A glutamate on one helix of the target, a histidine phosphatase family protein from Actinomycetota, formed salt bridges with three arginines of the starting nanobody at once. The structures described here, and every gain, loss and neutral effect, were computational estimates rather than measurements.

Target sequence: MSEVPEGHKLYLARHGETDDNREPIRVQGFSDPPLNDTGRRQARELAARVEPLGLRSLWSSDLRRARLTAEIVGARLGLAVTLDPRLREANRGRWEGRLFVDIARECPDRYAAWRRAGDSFRFPEGESLREQSERVCDCLEAIRATSALPALVVCHGGSIRVALSERDPRGLDAFHEFEIPNVAVVPL

Starting nanobody: QVQLQESGGGLVQAGDSLRLSCTTSGSTVAAIRMGWFRQAPGEEREFGASIRLSGRTRYADSVKGRFTISRDNAKNTVYLQMNSLKAEDTAVYYCAAKDFRVRSLGGEYDYWGQGTQVTVSS

A model of the two together, with the target as the first chain:
């Protein structure tokens, strides 16, 4: 198994697959699709992959796809799941539930702005990436300061990307340069 | 109740430096992020700089390279060193703190000081 490096205090994991992750891909932010069968299998595999890390606490976004992934991990590891809504994916506003290909076709200028990312990008009637970054990083610092470590934090692609961007000299301009597949584990 | 008190404001000339301080007091405060904001007359309050408990900083483009935020966690104090001041830096400067216990989705700061006036004359 491609091993997760030991010795870190925090590990971030992306939730398992939902049907909106399958092609054609739909936007998921605050919308709340559940795991599909593949996603549940991925969550069981995630639990096995992280078991050797000696995790002492388990946190999750309160959105179902993350929560259900974390519950599967927690059942295997004997850890209760602590939910925190600050770990959610960005509120993607009017893009929620739409196909990415339709957005690219119908709103090409705003889609191009999304692909550039950065501090100023805001989903229409949703959050900016800066706003997501602030709440996610607040939560991660709170976890580091107050919980039993090492901790696993089950969250979303955007949540992990903003956390990595905060450590990158390019900041949120680096947002799209991080590849975060379902059930990826990212040490911090 | 958490209280923030700014100090160090005043009247200076363009090109001068000034150092602001913000001290937190009150019952147990777990300020994971501290910030400096400013509000020029007739304008909205705007972000200037922030510092996390970890020491990581962020700056607005308008002050980057001229202002430096720092914190002394042992003294519960955050500083804003302002160099190469310009007339457009004239504003009331506010300190703000984010409490880790508040799980706000908006990312808003939870506590604010009363502000300290900085006036930069040419």
């Amino acid at each position: 198994m491609s091993e997760v490096p030991e010795g870190h205090k925090l590990y971030l994991a992306r939730h398992g697959e939902t049907d909106d992750n399958r092609e054609p891909i739909r936007v998921q932010g605050f919308s709340d699709p559940p795991l599909n069968d593949t996603g549940r299998r991925q969550a069981r595999e995630l639990a096995a992959r992280v078991e050797p890390l000696g995790l002492r606490s388990l946190w999750s976004s309160d959105l179902r796809r993350a929560r259900l992934t974390a519950e599967i991990v927690g059942a295997r590891l004997g850890l209760a799941v602590t939910l925190d809504p600050r770990l959610r994916e960005a509120n993607r506003g009017r893009w929620e539930g739409r196909l990415f290909v339709d957005i690219a076709r119908e709103c090409p200028d705003r889609y191009a702005a999304w692909r550039r990312a950065g501090d100023s990008f805001r989903f229409p009637e949703g959050e900016s990436l800066r706003e997501q970054s602030e709440r996610v990083c607040d939560c991660l610092e709170a976890i580091r300061a107050t919980s039993a470590l090492p901790a696993l934090v089950v969250c979303h692609g955007g949540s992990i990307r903003v956390a990595l961007s905060e450590r990158d000299p390019r900041g949120l301009d680096a947002f799209h340069e991080f590849e975060i597949p379902n059930v990826a584990v990212v040490p911090l | 109740q958490v209280q923030l008190q700014e100090s160090g404001g005043g009247l200076v000339q363009a090109g001068d430096s000034l150092r602001l301080s913000c001290t937190t007091s009150g019952s147990t405060v777990a300020a994971i992020r501290m910030g400096w904001f400013r509000q020029a007359p007739g304008e909205e309050r705007e972000f200037g700089a922030s510092i996390r408990l970890s020491g990581r900083t962020r700056y607005a483009d308008s002050v980057k390279g001229r202002f430096t935020i720092s914190r002394d966690n042992a003294k519960n104090t955050v500083y804003l060193q302002m160099n190469s001041l310009k007339a457009e830096d004239t504003a009331v400067y506010y300190c703000a703190a984010k409490d880790f216990r508040v799980r706000s989705l908006g990312g808003e700061y939870d506590y604010w000081g009363q502000g300290t006036q900085v006036t930069v004359s040419s």

Numbering is sequential along each chain and follows no antibody scheme. The glutamate was target Glu134, and its binder partners were Arg33 in CDR1 and Arg52 and Arg58 in CDR2. The same target helix carried Asp138 and Glu141, while CDR3 reached a second patch around target Arg86.

## Variant 1: Arg58Ile + Phe100Pro

Applied to the starting nanobody, Arg58Ile + Phe100Pro was predicted to be highly detrimental to binding. Binder Arg58 had paired with target Glu134 and lain against Arg130. In CDR3, Phe100 had contacted target Ala142 and Thr146 and made a backbone hydrogen bond to Arg86. The variant could not be placed reliably on the target, so its contacts were unknown, and neither mutation could be singled out.

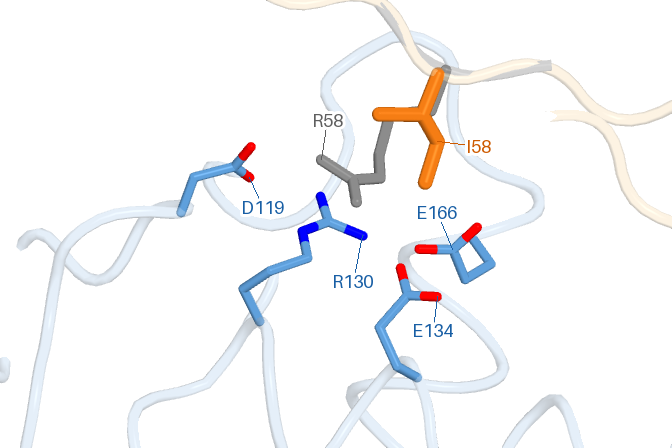
Arg58Ile laid onto the starting pose, with the old side chain gray, the new one orange, and target Asp119, Arg130, Glu134 and Glu166 blue. Here and below, any dashes link polar atoms that lie close in one sampled model; the text follows the consensus of the predictions, so the two can differ.

## Variant 2: Arg58Met + Arg103Ile

Arg58Met + Arg103Ile was expected to weaken binding greatly. Two salt bridges became impossible: binder Arg58 to target Glu134, and CDR3 Arg103 to target Asp84. Hydrophobic side chains may have left these acids without suitable partners, but no dependable pose emerged to confirm this. The starting nanobody remained the current lead.

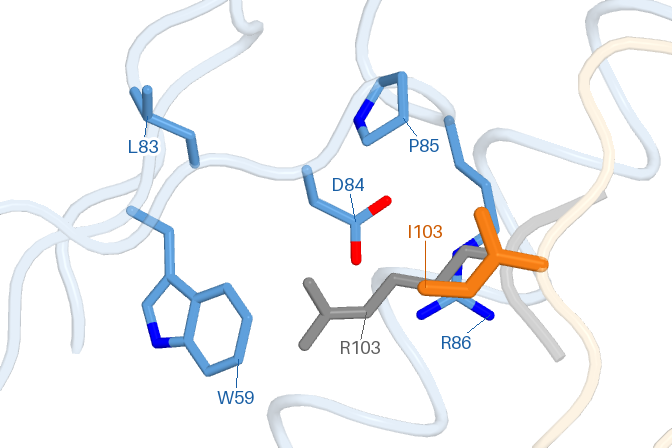
Arg103Ile beside target Trp59, Leu83, Asp84, Pro85 and Arg86.

## Variant 3: Arg56Ser + Gly107Val

With Arg56Ser + Gly107Val, the target was predicted to be held about equally tightly. In CDR2, Arg56 had rested against target Glu166 and hydrogen-bonded to its backbone; serine also hydrogen-bonded to that residue, perhaps an adequate substitute. Neither glycine nor valine at CDR3 position 107 made a lasting target contact. The pair was not retained.

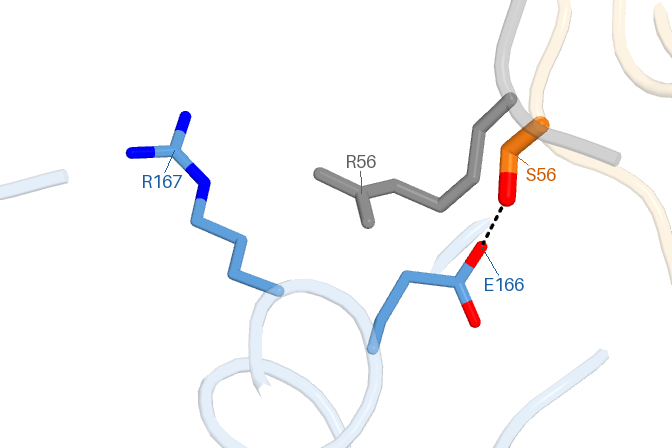
Arg56Ser near target Glu166 and Arg167.

## Variant 4: Val102Asp

With the current lead as the baseline, Val102Asp raised predicted affinity. Valine at this CDR3 position had only grazed target Arg86, whereas aspartate made a backbone hydrogen bond to it. Elsewhere, binder Ile32 reached target Ala142, binder Leu105 reached target Arg135, and the backbone of binder Leu53 bonded to target Glu141. No new salt bridge appeared, so the gain may have reflected better seating of the loops. This variant became the current lead.

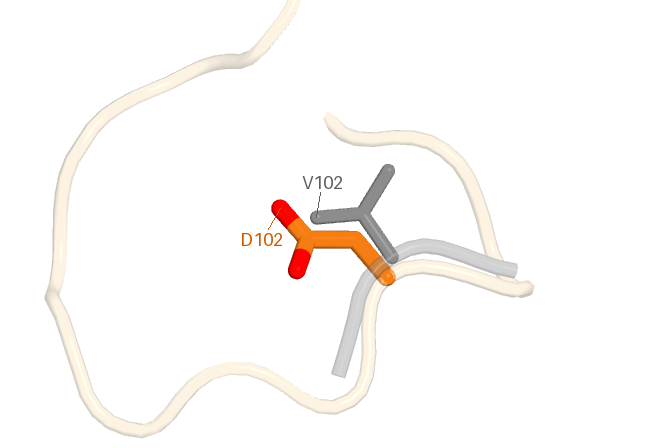
Val102Asp, with no target residue close enough to be drawn.

## Variant 5: Arg56Ser

Arg56Ser alone was computed to be roughly neutral for binding and was not kept. Serine again preserved a hydrogen bond to target Glu166. It also removed a positive charge from beside target Arg167, with no evident net benefit.

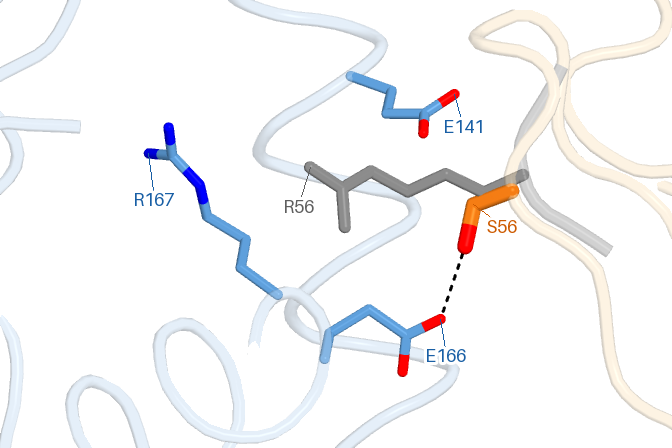
Arg56Ser with target Glu141, Glu166 and Arg167.

## Variant 6: Arg58Glu

Applied to the current lead, Arg58Glu was predicted to be strongly detrimental to binding. The reversal gained a salt bridge with target Arg130 but turned the bridge with target Glu134 into a meeting of like charges. Binder Leu105 also lost target Arg135, although binder Arg56 gained a bridge to target Glu166. Complementing Glu134 therefore appeared to matter more than complementing Arg130, and the arginine stayed.

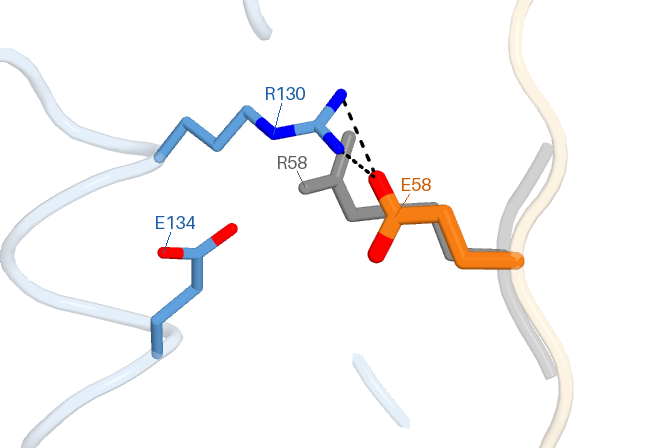
Arg58Glu beside target Arg130 and Glu134.

## Variant 7: Ile32Val + Arg58Ser

Ile32Val + Arg58Ser was expected to weaken binding and was dropped. In CDR1, the shorter valine kept contact with target Asp138 and Glu141 but no longer reached Ala142. Binder Ser58 lacked the bridge to target Glu134 and only brushed Arg130. Either shortening could have caused the loss.

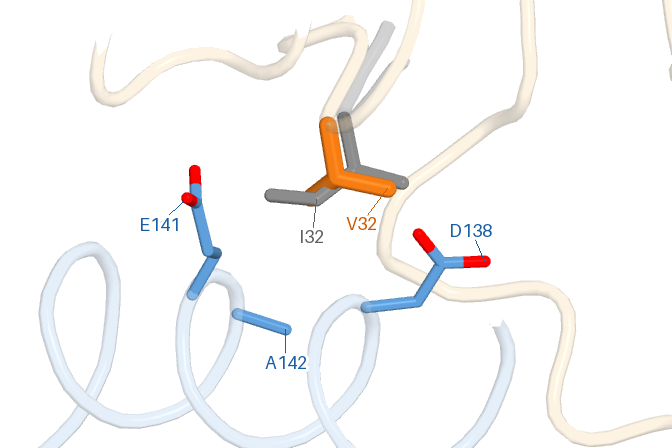
Ile32Val with target Asp138, Glu141 and Ala142.

## Variant 8: Ala31Tyr + Phe100Ile

With Ala31Tyr + Phe100Ile, the target was predicted to be held more tightly. Position 31 in CDR1 had no stable target contact before or after. Binder Ile100 still lay against target Ala142 but lacked phenylalanine's contact with Thr146 and backbone bond to Arg86. Binder Arg103 gained packing against target Arg86 while losing its bond to the target Leu83 backbone. These contacts did not explain the improvement, and both mutations entered the current lead without separate credit.

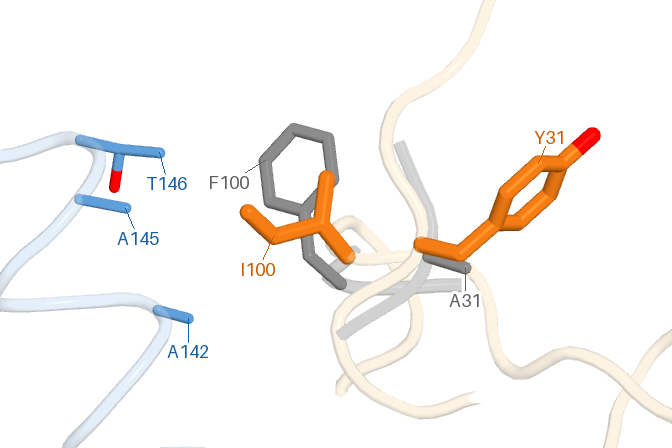
Ala31Tyr + Phe100Ile with target Ala142, Ala145 and Thr146.

## Variant 9: Arg103His

Relative to the current lead, Arg103His kept predicted affinity near baseline. Histidine stayed against target Arg86, giving up both the salt bridge to target Asp84 and the close approach of like charges at Arg86. The lost attraction and the relieved repulsion may have cancelled. Arginine was retained.

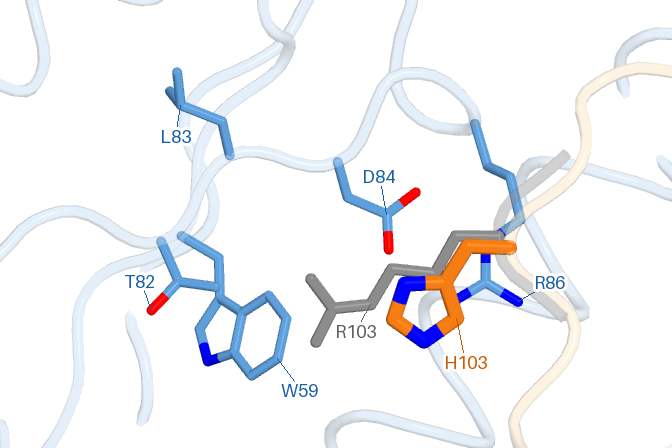
Arg103His with target Trp59, Thr82, Leu83, Asp84 and Arg86.

## Variant 10: Ser54Arg + Arg58Lys

Ser54Arg + Arg58Lys was modelled as unfavorable for binding. In CDR2, Arg54 kept the backbone hydrogen bond to target Glu141 but lost serine's side-chain bond and brought positive charge close to target Arg144. Binder Lys58 scarcely reached target Glu134, which also lost its bridge with binder Arg33. Positive charge alone thus did not preserve the contacts, though the cost could not be divided between the mutations. Neither was kept.

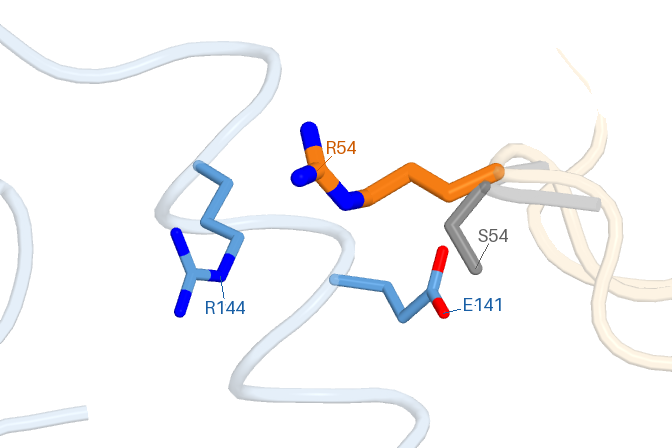
Ser54Arg beside target Glu141 and Arg144.

## Variant 11: Ser54Lys

Ser54Lys was predicted to be highly detrimental to binding and was discarded. Despite its opposite charge, lysine merely lay against target Glu141 without forming a salt bridge. Both of serine's hydrogen bonds to that glutamate disappeared, as did the one from the backbone of binder Leu53. A small hydroxyl side chain probably let this turn close around the carboxylate in a way that long ones could not.

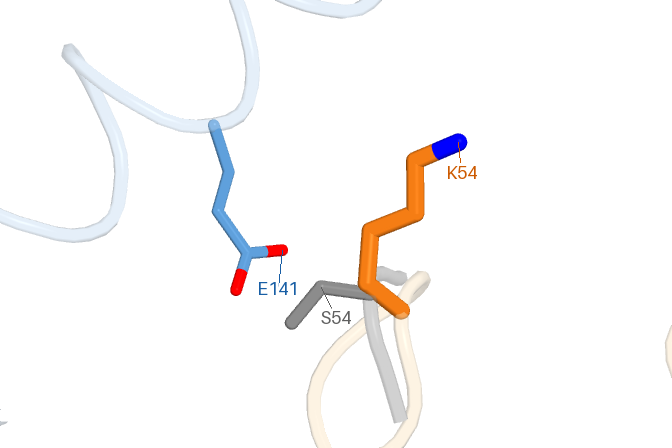
Ser54Lys next to target Glu141.

## Variant 12: Arg56Leu

Arg56Leu was expected to leave binding essentially unchanged. Leucine made only marginal contact with target Glu166 in place of arginine's hydrogen bond, and binder Leu53 lost its backbone bond to target Glu141. Neither bond seemed essential in this background, and the current lead stood.

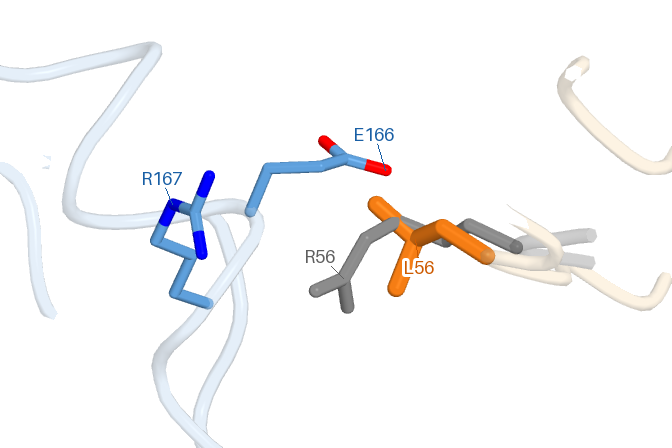
Arg56Leu near target Glu166 and Arg167.

## Variant 13: Gly107Ile

With Gly107Ile, the nanobody was predicted to hold the target more tightly. Where glycine had made no persistent contact, isoleucine settled against target Glu131, Glu134 and Arg135. Such charged residues have hydrocarbon stems that can support a nonpolar side chain. Valine had made no such contacts in variant 3, so the extra reach of isoleucine may have mattered, although the backgrounds also differed. Gly107Ile joined the current lead.

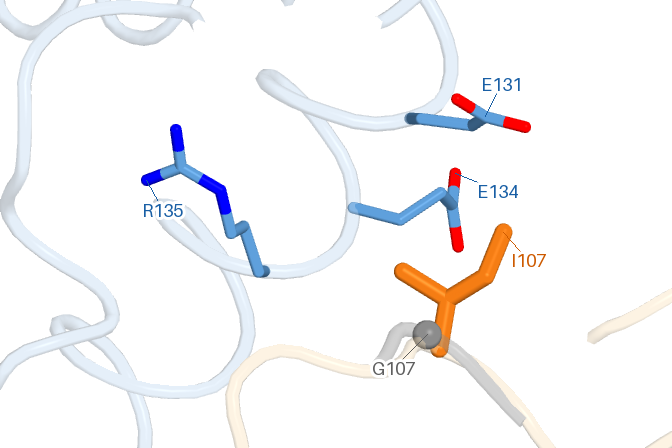
Gly107Ile with target Glu131, Glu134 and Arg135.

## Variant 14: Arg56Val + Asp102Pro

Against the current lead, Arg56Val + Asp102Pro lowered predicted affinity sharply. Binder Arg56 had by now formed salt bridges with target Glu141 and Glu166, and valine could make neither. Binder Pro102 lacked the backbone bond to target Arg86, and binder Arg103 also drew away from that residue. Loosening CDR2 and CDR3 together may have explained the size of the loss. The pair was rejected.

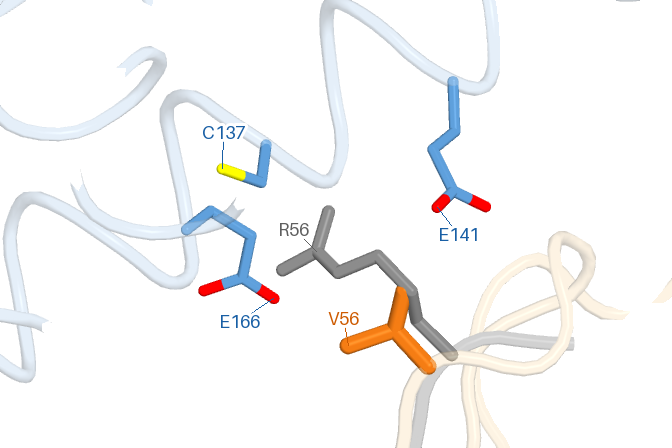
Arg56Val with target Cys137, Glu141 and Glu166.

## Variant 15: Arg52Gln

Arg52Gln was computed to be unfavorable for binding. Binder Arg52 had bridged target Glu134 and Asp138, bonded to the Glu134 backbone and lain across Cys137 and Glu141. Glutamine managed only a hydrogen bond to Asp138 and contact with Glu141. A shorter, neutral side chain apparently could not serve both acids, and arginine was kept.

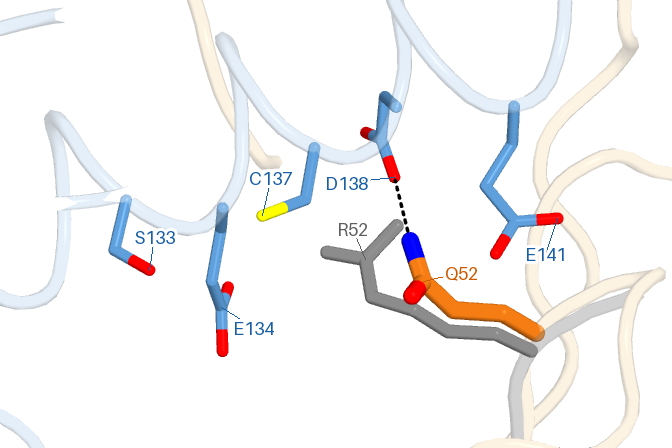
Arg52Gln with target Ser133, Glu134, Cys137, Asp138 and Glu141.

## Variant 16: Asp102Pro + Ser104Thr

Applied to the current lead, Asp102Pro + Ser104Thr was predicted to be about neutral for binding and was not adopted. Here binder Pro102 kept the backbone bond to target Arg86, while CDR3 Thr104, like serine, only skimmed the target. Binder Arg56 lost its contacts with target Glu166 but kept its bridge to Glu141. Proline was thus tolerable in this pairing, suggesting that the loss in variant 14 involved Arg56Val or that particular combination, unless threonine compensated here.

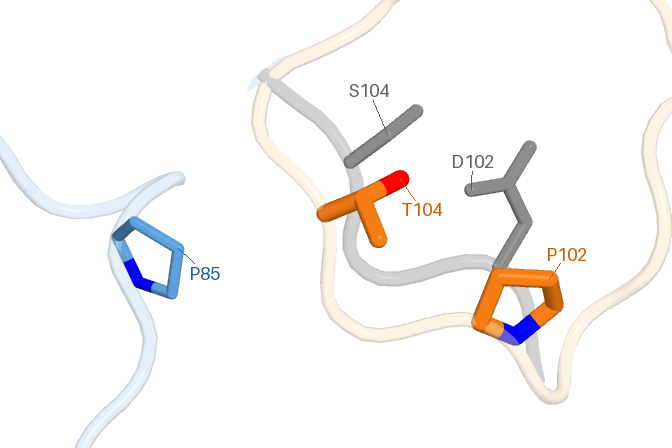
Asp102Pro + Ser104Thr near target Pro85.

## The final design and the target's preferences

The best design was variant 13, carrying Ala31Tyr + Phe100Ile + Val102Asp + Gly107Ile. It was predicted to bind far better than the starting nanobody, and its interface was modelled with confidence.

Final sequence: QVQLQESGGGLVQAGDSLRLSCTTSGSTVAYIRMGWFRQAPGEEREFGASIRLSGRTRYADSVKGRFTISRDNAKNTVYLQMNSLKAEDTAVYYCAAKDIRDRSLGIEYDYWGQGTQVTVSS

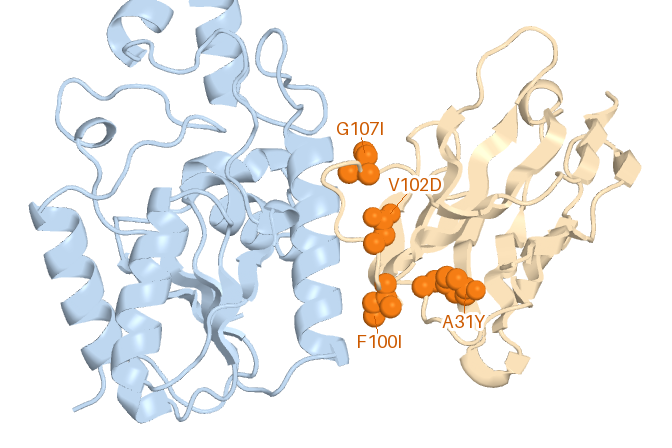
The final complex, with the target pale blue, the binder pale orange and the side chains that differ from the start as orange spheres.

The predictions favored arginines facing the target's acidic helix: binder Arg33 and Arg52 bridged target Glu134 and Asp138, and binder Arg58 added a further bridge to Glu134. Arg33 was never varied, but every variant replacing either of the others lost predicted affinity. Target Glu141 was best served by a small hydrogen-bonding serine at binder position 54.

Around this polar core, the predictions favored aliphatic packing, most clearly isoleucine at binder position 107. Binder Ile32 and Ile100 covered target Ala142, though neither position was tested alone, and the unvaried binder Leu105 lay against target Phe30, Pro85, Arg88 and Arg135. At binder position 102, aspartate was preferred to valine, apparently for backbone contact with target Arg86 more than for charge.

Binder position 103 accepted histidine, and position 56 accepted serine or leucine before its arginine formed salt bridges in the current lead. The predictions argued against removing or reversing the charge at binder positions 52 and 58, and against long basic side chains at position 54, even with an acid close by.